# Tuning an antibody against a polyhydroxyalkanoic acid system protein

The target was a polyhydroxyalkanoic acid system protein from Gammaproteobacteria: MSQQEQRVATIKISKQHNKPTEEIEELVDDLRNVLEGKYGCSCSRNGDELVIERRGVNGLVKLGDEKVDVDIKLGPMMGMFANQLKPFIEDQLDAHLNED

The starting antibody Fv, with heavy (H:) and light (L:) chains each numbered sequentially: VH: EVQLVESGGGVVQPGGSLRLSCVASGFTFSESNMNWVRQAPGKGLEWVAFVLPGGDQKYYAESVRGRFTISRDDSKNTVFLQMDSLRPEDTAIYYCAKTDPPKMFTDPPEPMDHWGQGTLVTVSS VL: QSALTQPASVSGSPGQSITISCTGTTSDVEKYDIDSWYQQHPGKAPKAIIFDVSKRLSGISNRFSGSKFGNTASLTISGLQAEDEADYYCAAETIEEAALFGGGTKVTVL

The predicted pose of the binder on its target:
Amino acid sequence: MSQQEQRVATIKISKQHNKPTEEIEELVDDLRNVLEGKYGCSCSRNGDELVIERRGVNGLVKLGDEKVDVDIKLGPMMGMFANQLKPFIEDQLDAHLNED
Amino acid sequence: EVQLVESGGGVVQPGGSLRLSCVASGFTFSESNMNWVRQAPGKGLEWVAFVLPGGDQKYYAESVRGRFTISRDDSKNTVFLQMDSLRPEDTAIYYCAKTDPPKMFTDPPEPMDHWGQGTLVTVSS
Amino acid sequence: QSALTQPASVSGSPGQSITISCTGTTSDVEKYDIDSWYQQHPGKAPKAIIFDVSKRLSGISNRFSGSKFGNTASLTISGLQAEDEADYYCAAETIEEAALFGGGTKVTVL
């Protein structure tokens, strides 16, 4: 009986949307500004994916036509920041992707 | 003066269990990360387990996952390692060590800055 | 076998400088930084000497210096002394482990 749900602390968020590409690009810009500026991450774009990297942090944002999926892994020394980072990501997704 | 004192080592047969304790003093134990690190005779260091303040977030090396459990009791300034299903390759000196957690997301990494003297665990038939 | 490779031994004469290398594989370097060094005298617990690549812990002699280039970290001991004879381990944080140690380097003072 394996009780391991995950080997690392993980932020997973999936949010459906019907937003145009322009709004998705604004979401990407806002995420990059804060993740790079406030959180010291390196962000790079690979097609429909935003890759987020920092010592102790590996993240991936998949930018689909009908949903956005976020998967951010936090290493042992960074695990305490999951409670701070997850609400920030959720707020950014809500600000851009909610229907009103 | 920071002190970490391990205890609970001994000789046990394969498949047996032991519980290690590490009593801390000289720092705010409840605010520190605690580690177990082992060293087989004549070999290098191997990180084993890690627990954050509060005790709910726990991490394990793959070699011990499912067999070892780290826990802490902040009222006694003590970190524990419950070792079950022991194997001969678990034979080692087991050290506890503290790491200060980062205060800011962007803070640089902190080392294991204080270590105990170690306690010997021998798993043999 | 550790993913952080160190030479098994390095030797030098008193007063010389020696350098211990620690090299990660490409995947280790891409995910984690080699950032710390530990000294262990025979029969004793390890002691942290360098963290954040090049910062010395309090009380550590300025004869110890750390650096990093690419996927290789280096510990340099200048003015080698008899008490420097010990085992030295590099370490990195990984996404799954609080510390990944190198295999260790035995320093011998001739």

All structures and binding effects here were predicted by computation, and none was measured.

## Mutant 1: H:Y59->N/H:F105->E/L:D52->Q/L:I95->Y

H:F105, in CDR-H3, lay against target residues Y39, R54, V57, M78 and F81, while H:Y59 touched P76. L:D52 formed a salt bridge with R55, and L:I95 covered G56, V57 and K73 through G75.

This variant was predicted to be a far worse binder than the starting design. It had no reliable docking position. Putting a charge on a largely hydrophobic patch may have hurt, but any of the mutations could have contributed.

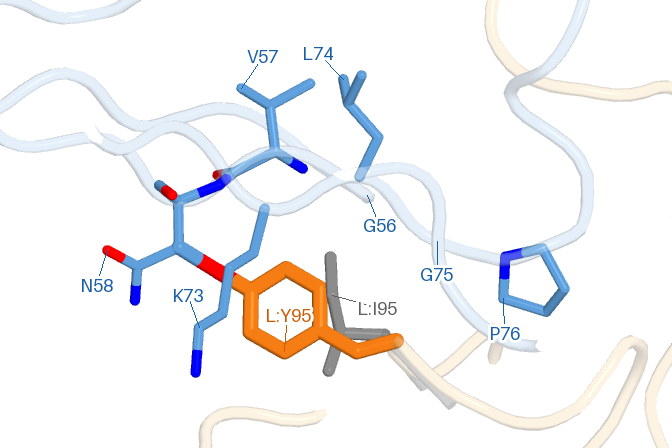
L:I95->Y near G56, V57 and K73 through P76, with the old side chain gray, the new one orange and target residues blue. Only one of the repeated predictions is pictured each time, with dashes for its possible hydrogen bonds; the text goes by what most predictions agree on, which may be fewer bonds.

## Mutant 2: H:Y59->S/H:K103->I/H:M104->Y/H:F105->P

H:Y59 and H:F105 changed again, along with H:K103 and H:M104, which only grazed the target's F81.

The substitutions reduced predicted affinity. H:P105 kept Y39, F81 and a backbone hydrogen bond to R54, but let go of V57 and M78. H:S59 still reached P76, and the other new residues stayed peripheral. No single cause stood out.

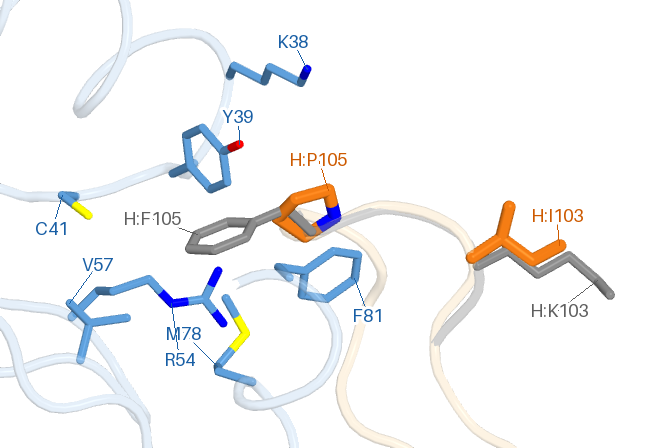
H:F105->P and H:K103->I near Y39, R54 and F81.

## Mutant 3: H:F105->G/L:D33->R

These mutations removed the H:F105 ring and reversed the charge of L:D33, a CDR-L1 salt-bridge partner of R55.

The predicted consequence for complex formation was a large loss. No convincing complex emerged. Arginine facing arginine could be repulsive, and glycine may have left the loop too flexible.

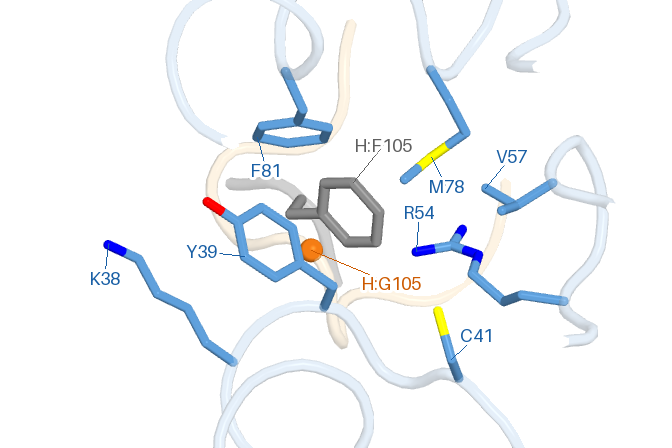
H:F105->G near Y39, R54, V57, M78 and F81.

## Mutant 4: H:Y59->M/H:T106->Q

H:Y59, in CDR-H2, rested on the target's P76, and H:T106 on Y39.

With both replaced, the antibody was expected to bind worse. H:M59 held P76, but H:Q106 left Y39 and merely brushed K38 and R54. H:F105 gained C41, while L:I95 lost L74 and G75. Glutamine may have been a poor partner for the Y39 ring, though losing H:Y59 could also have mattered.

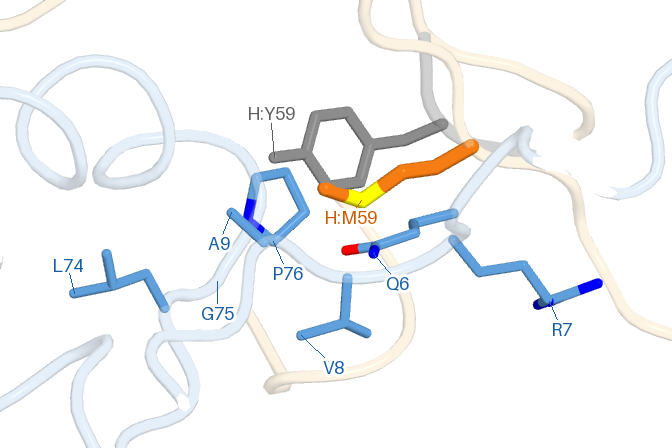
H:Y59->M near V8, L74, G75 and P76.

## Mutant 5: H:N33->Y/H:L52->M

H:N33, in CDR-H1, skimmed M77, and H:L52 leaned on M80 in the same target helix.

The variant was modelled as about as good a binder as the current lead, still the starting design. H:Y33 met both methionines and hydrogen-bonded to the M77 backbone, and H:M52 added G79. L:I95 traded L74 and G75 for V8, which may have offset those gains.

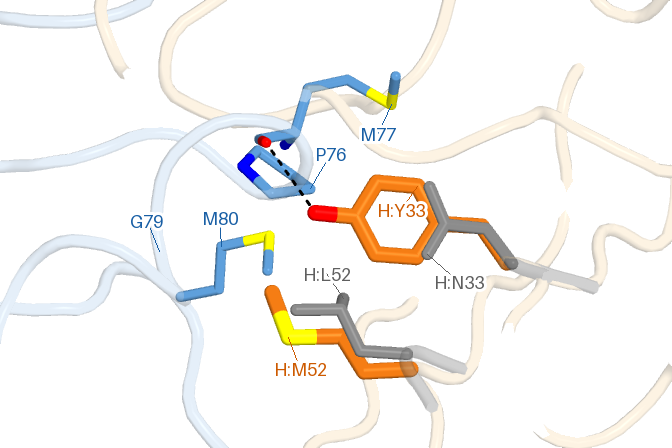
H:L52->M and H:N33->Y near M77, G79 and M80.

## Mutant 6: L:D35->N/L:E93->D

L:D35 formed a salt bridge with R55. L:E93, in CDR-L3, touched M77 and hydrogen-bonded to its backbone.

The substitutions were roughly neutral for predicted affinity. L:N35 lost steady contact and L:D93 only grazed R55 and M77, but H:Y59 gained hydrogen bonds to the backbone of L74 and G75. Those bonds, or the other acids around R55, perhaps compensated.

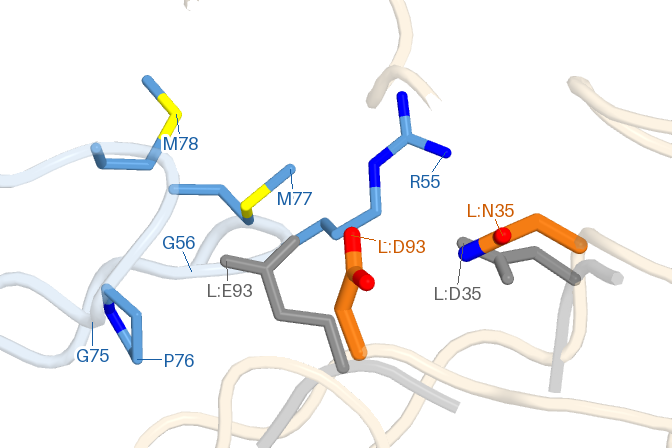
L:E93->D and L:D35->N near R55 and M77.

## Mutant 7: H:Y59->K/H:T99->S/H:K103->I/L:D33->E

In the current lead, H:Y59 touched P76, H:T99 touched M77, H:K103 skimmed F81, and L:D33 paired with R55.

The computed effect on binding was a large loss. The antibody found no dependable placement, leaving the cause open. One suspect was H:K59, which would bring positive charge near the target's R7.

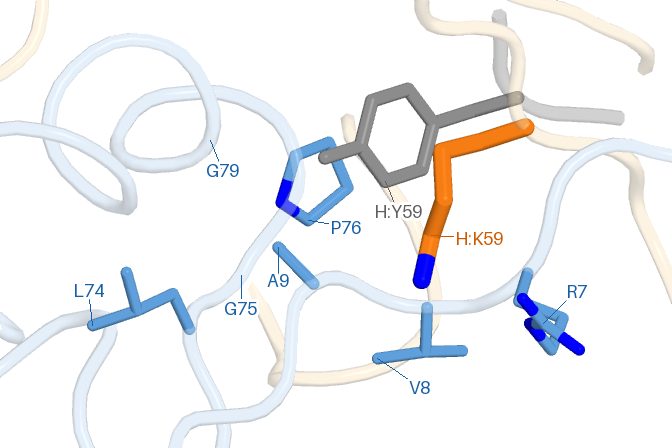
H:Y59->K near R7, V8 and P76.

## Mutant 8: H:T106->I/H:D107->Y

H:T106 sat against the target's Y39, and its neighbour H:D107 lightly touched R54.

With these mutations, the antibody was expected to bind far worse. No trustworthy complex was available to explain why. Isoleucine may have crowded the loop, or removing an acid near R54 may have been costly.

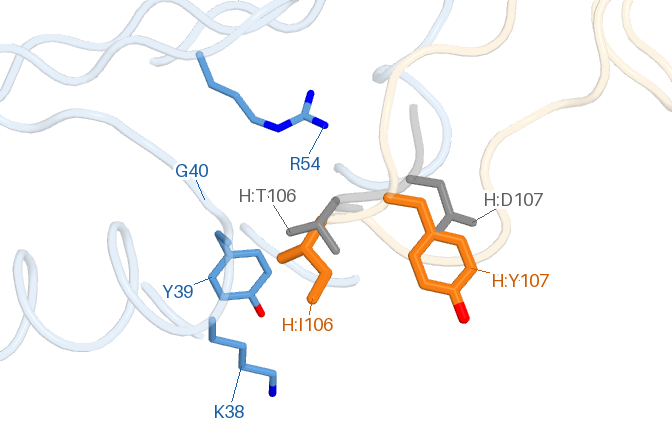
H:T106->I and H:D107->Y near K38, Y39 and R54.

## Mutant 9: H:F50->P/H:T106->I

The same mutation opposite Y39 came with the replacement of H:F50, whose ring covered P76 and M77.

This variant was predicted to be a far worse binder than the current lead. Its docking was again uncertain. Proline would remove aromatic contact and could distort the base of CDR-H2. H:I106 was also suspect, but was never tested alone.

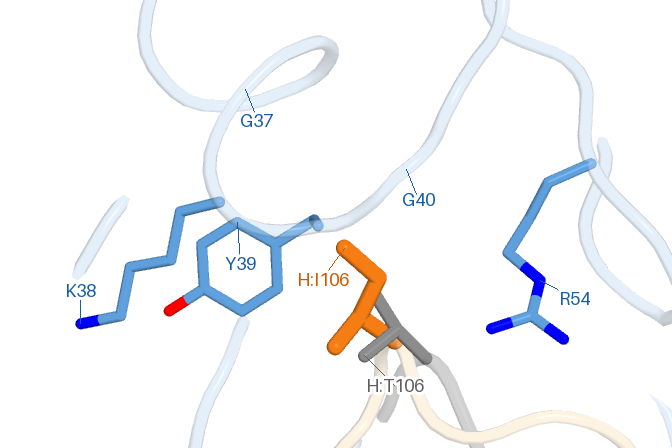
H:T106->I near K38, Y39 and R54.

## Mutant 10: H:P109->A/H:E110->Y

Late in CDR-H3, H:P109 lay against R55 and H:E110 just reached M77.

The substitutions left predicted affinity about unchanged. Both new residues kept the old contacts, suggesting tolerant positions. Elsewhere, H:K58 gained a backbone hydrogen bond with Q6, and L:I95 exchanged L74 and G75 for V8.

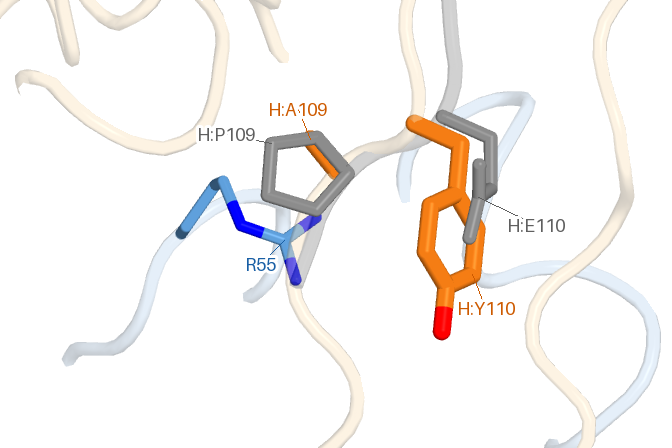
H:P109->A and H:E110->Y with the target's R55.

## Mutant 11: H:M104->G/H:F105->P

H:M104 only brushed F81, whereas H:F105 spanned Y39, R54, V57, M78 and F81.

The predicted result was a gain in binding, and this became the current lead. H:P105 gave up V57 and M78, but kept Y39, F81 and the backbone bond to R54, and added K38. H:P102 reached M80, and H:Y59 hydrogen-bonded to the backbone of L74 and G75.

Proline had also appeared in mutant 2, so context evidently mattered. A flexible glycine next door may have let it settle, and keeping H:Y59 may have helped.

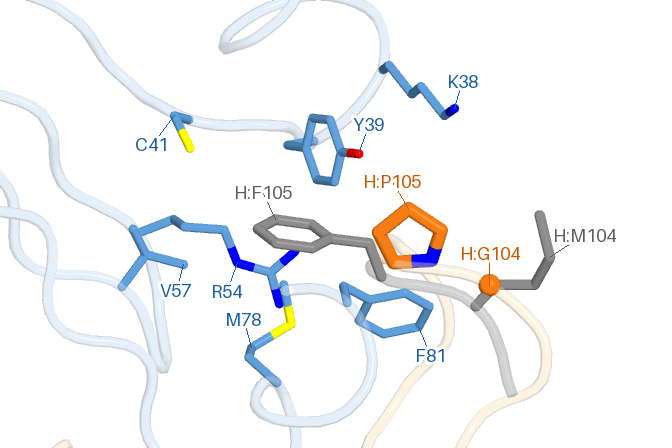
H:F105->P and H:M104->G near K38, Y39, R54 and F81.

## Mutant 12: H:T106->S/L:D35->P

In the new lead, H:T106 still touched Y39 and L:D35 still paired with R55.

Once both were changed, the antibody was expected to bind worse. H:S106 slipped off Y39, and L:P35 made no lasting contact. H:P102 lost M80, while L:E93 gained P76. Since mutant 6 had tolerated losing the salt bridge, the missing Y39 contact or backbone strain from proline seemed likelier causes.

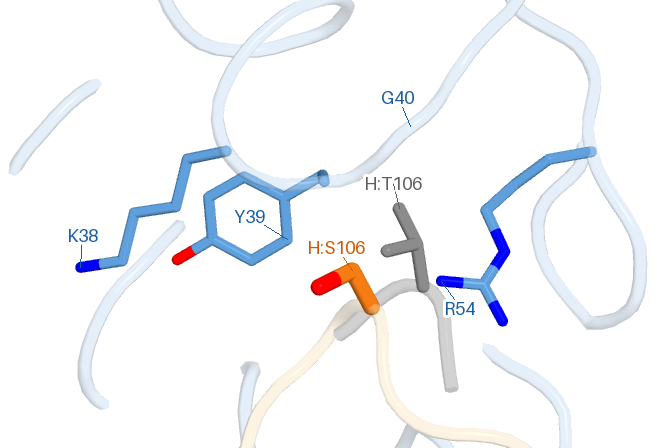
H:T106->S near K38, Y39 and R54.

## Mutant 13: H:Q57->Y/L:E96->D

H:Q57 hydrogen-bonded to the backbone of G79. L:E96, originally salt-bridged to R7, now only skimmed R7 and P76.

The variant was modelled as a better binder and became the current lead. H:Y57 lay across V8, A9 and A82 and hydrogen-bonded to N83. L:D96 formed a salt bridge with K73, and H:K58 made a backbone hydrogen bond with R7. The ring probably suited those small nonpolar residues, though the new charge pair could equally have driven the gain.

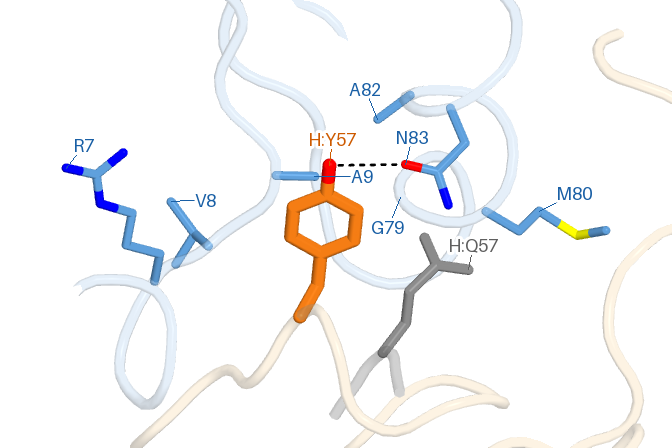
H:Q57->Y near V8, A9, A82 and N83.

## Mutant 14: H:L52->V/H:P53->V/H:T106->L/L:E93->D

H:L52 touched G79 and M80, H:P53 had no stable target contact, and H:T106 touched Y39. L:E93 lay against P76 and M77, hydrogen-bonding to the latter's backbone.

The substitutions enhanced predicted affinity, and all were carried forward. H:L106 covered K38 and Y39, and L:D93 formed a salt bridge with R55 while keeping M77. H:V52 retained M80, and H:V53 stayed off the target. H:P102 lost M80 and H:P105 lost K38.

Leucine, which branches farther from the backbone than isoleucine, may have fitted better beside Y39. The salt bridge may also have helped, although the same aspartate had not formed it in mutant 6.

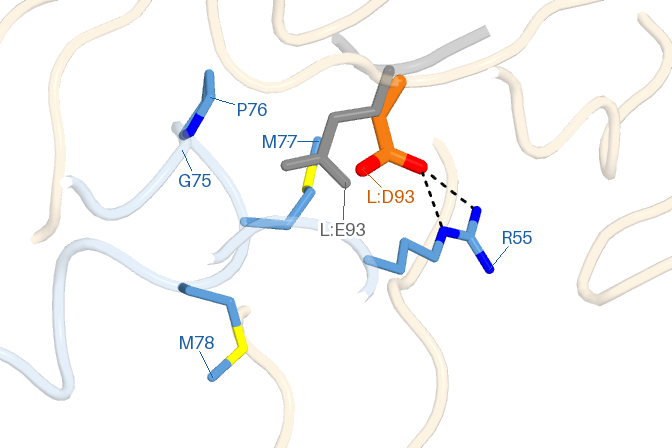
L:E93->D near R55, P76 and M77.

## Mutant 15: H:V52->L/L:D33->E

H:V52, resting on M80, reverted to leucine, and L:D33, paired with R55, was lengthened.

The computed effect on binding was about neutral, so the current lead stayed. H:L52 regained G79. L:E33 lost the salt bridge but still touched R55 and made a backbone hydrogen bond to it, suggesting some latitude at both positions.

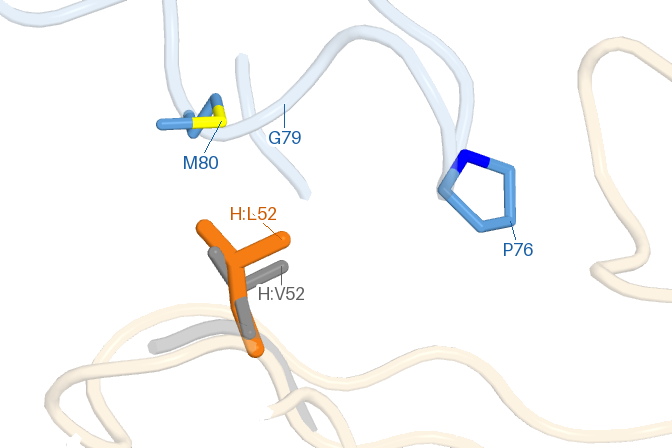
H:V52->L near G79 and M80.

## What the target wants

Mutant 14 was the best design overall, with a confidently modelled interface and far better predicted binding than the start. It carried H:L52->V/H:P53->V/H:Q57->Y/H:M104->G/H:F105->P/H:T106->L/L:E93->D/L:E96->D.

Final sequence: VH: EVQLVESGGGVVQPGGSLRLSCVASGFTFSESNMNWVRQAPGKGLEWVAFVVVGGDYKYYAESVRGRFTISRDDSKNTVFLQMDSLRPEDTAIYYCAKTDPPKGPLDPPEPMDHWGQGTLVTVSS VL: QSALTQPASVSGSPGQSITISCTGTTSDVEKYDIDSWYQQHPGKAPKAIIFDVSKRLSGISNRFSGSKFGNTASLTISGLQAEDEADYYCAADTIDEAALFGGGTKVTVL

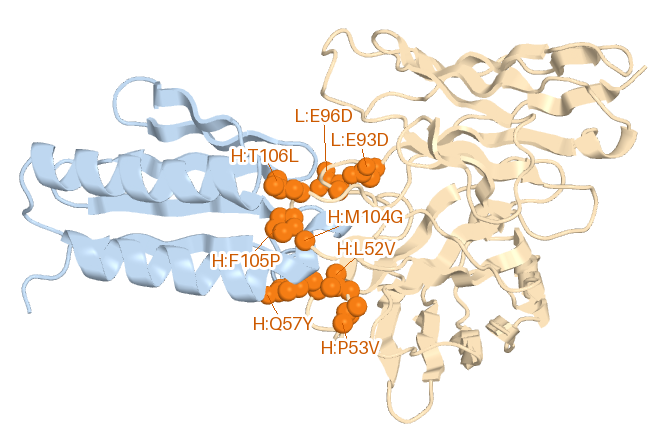
The final complex, with the target pale blue, the binder pale orange and side chains differing from the start as orange spheres.

The predictions favored nonpolar cover for the target's P76, M77, M80 and F81, supplied by H:F50, H:V52, H:T99, H:P101, H:P102 and L:A98, with L:I95 over the neighbouring V57 and L74. They favored tyrosines at H:57 and H:59, whose rings met V8 and its surroundings while the residues also made hydrogen bonds. Opposite Y39 and F81, they favored glycine, proline and leucine at H:104 through H:106. Around the basic residues they favored aspartates: L:D33, L:D35 and L:D93 for R55, and L:D96 for K73.

Because mutations always came in groups, the warnings are tentative. The predictions argued against replacing H:Y59, positive charge facing R55, glutamate or glycine at H:105, glutamine, serine or isoleucine at H:106, and proline at H:50 or L:35.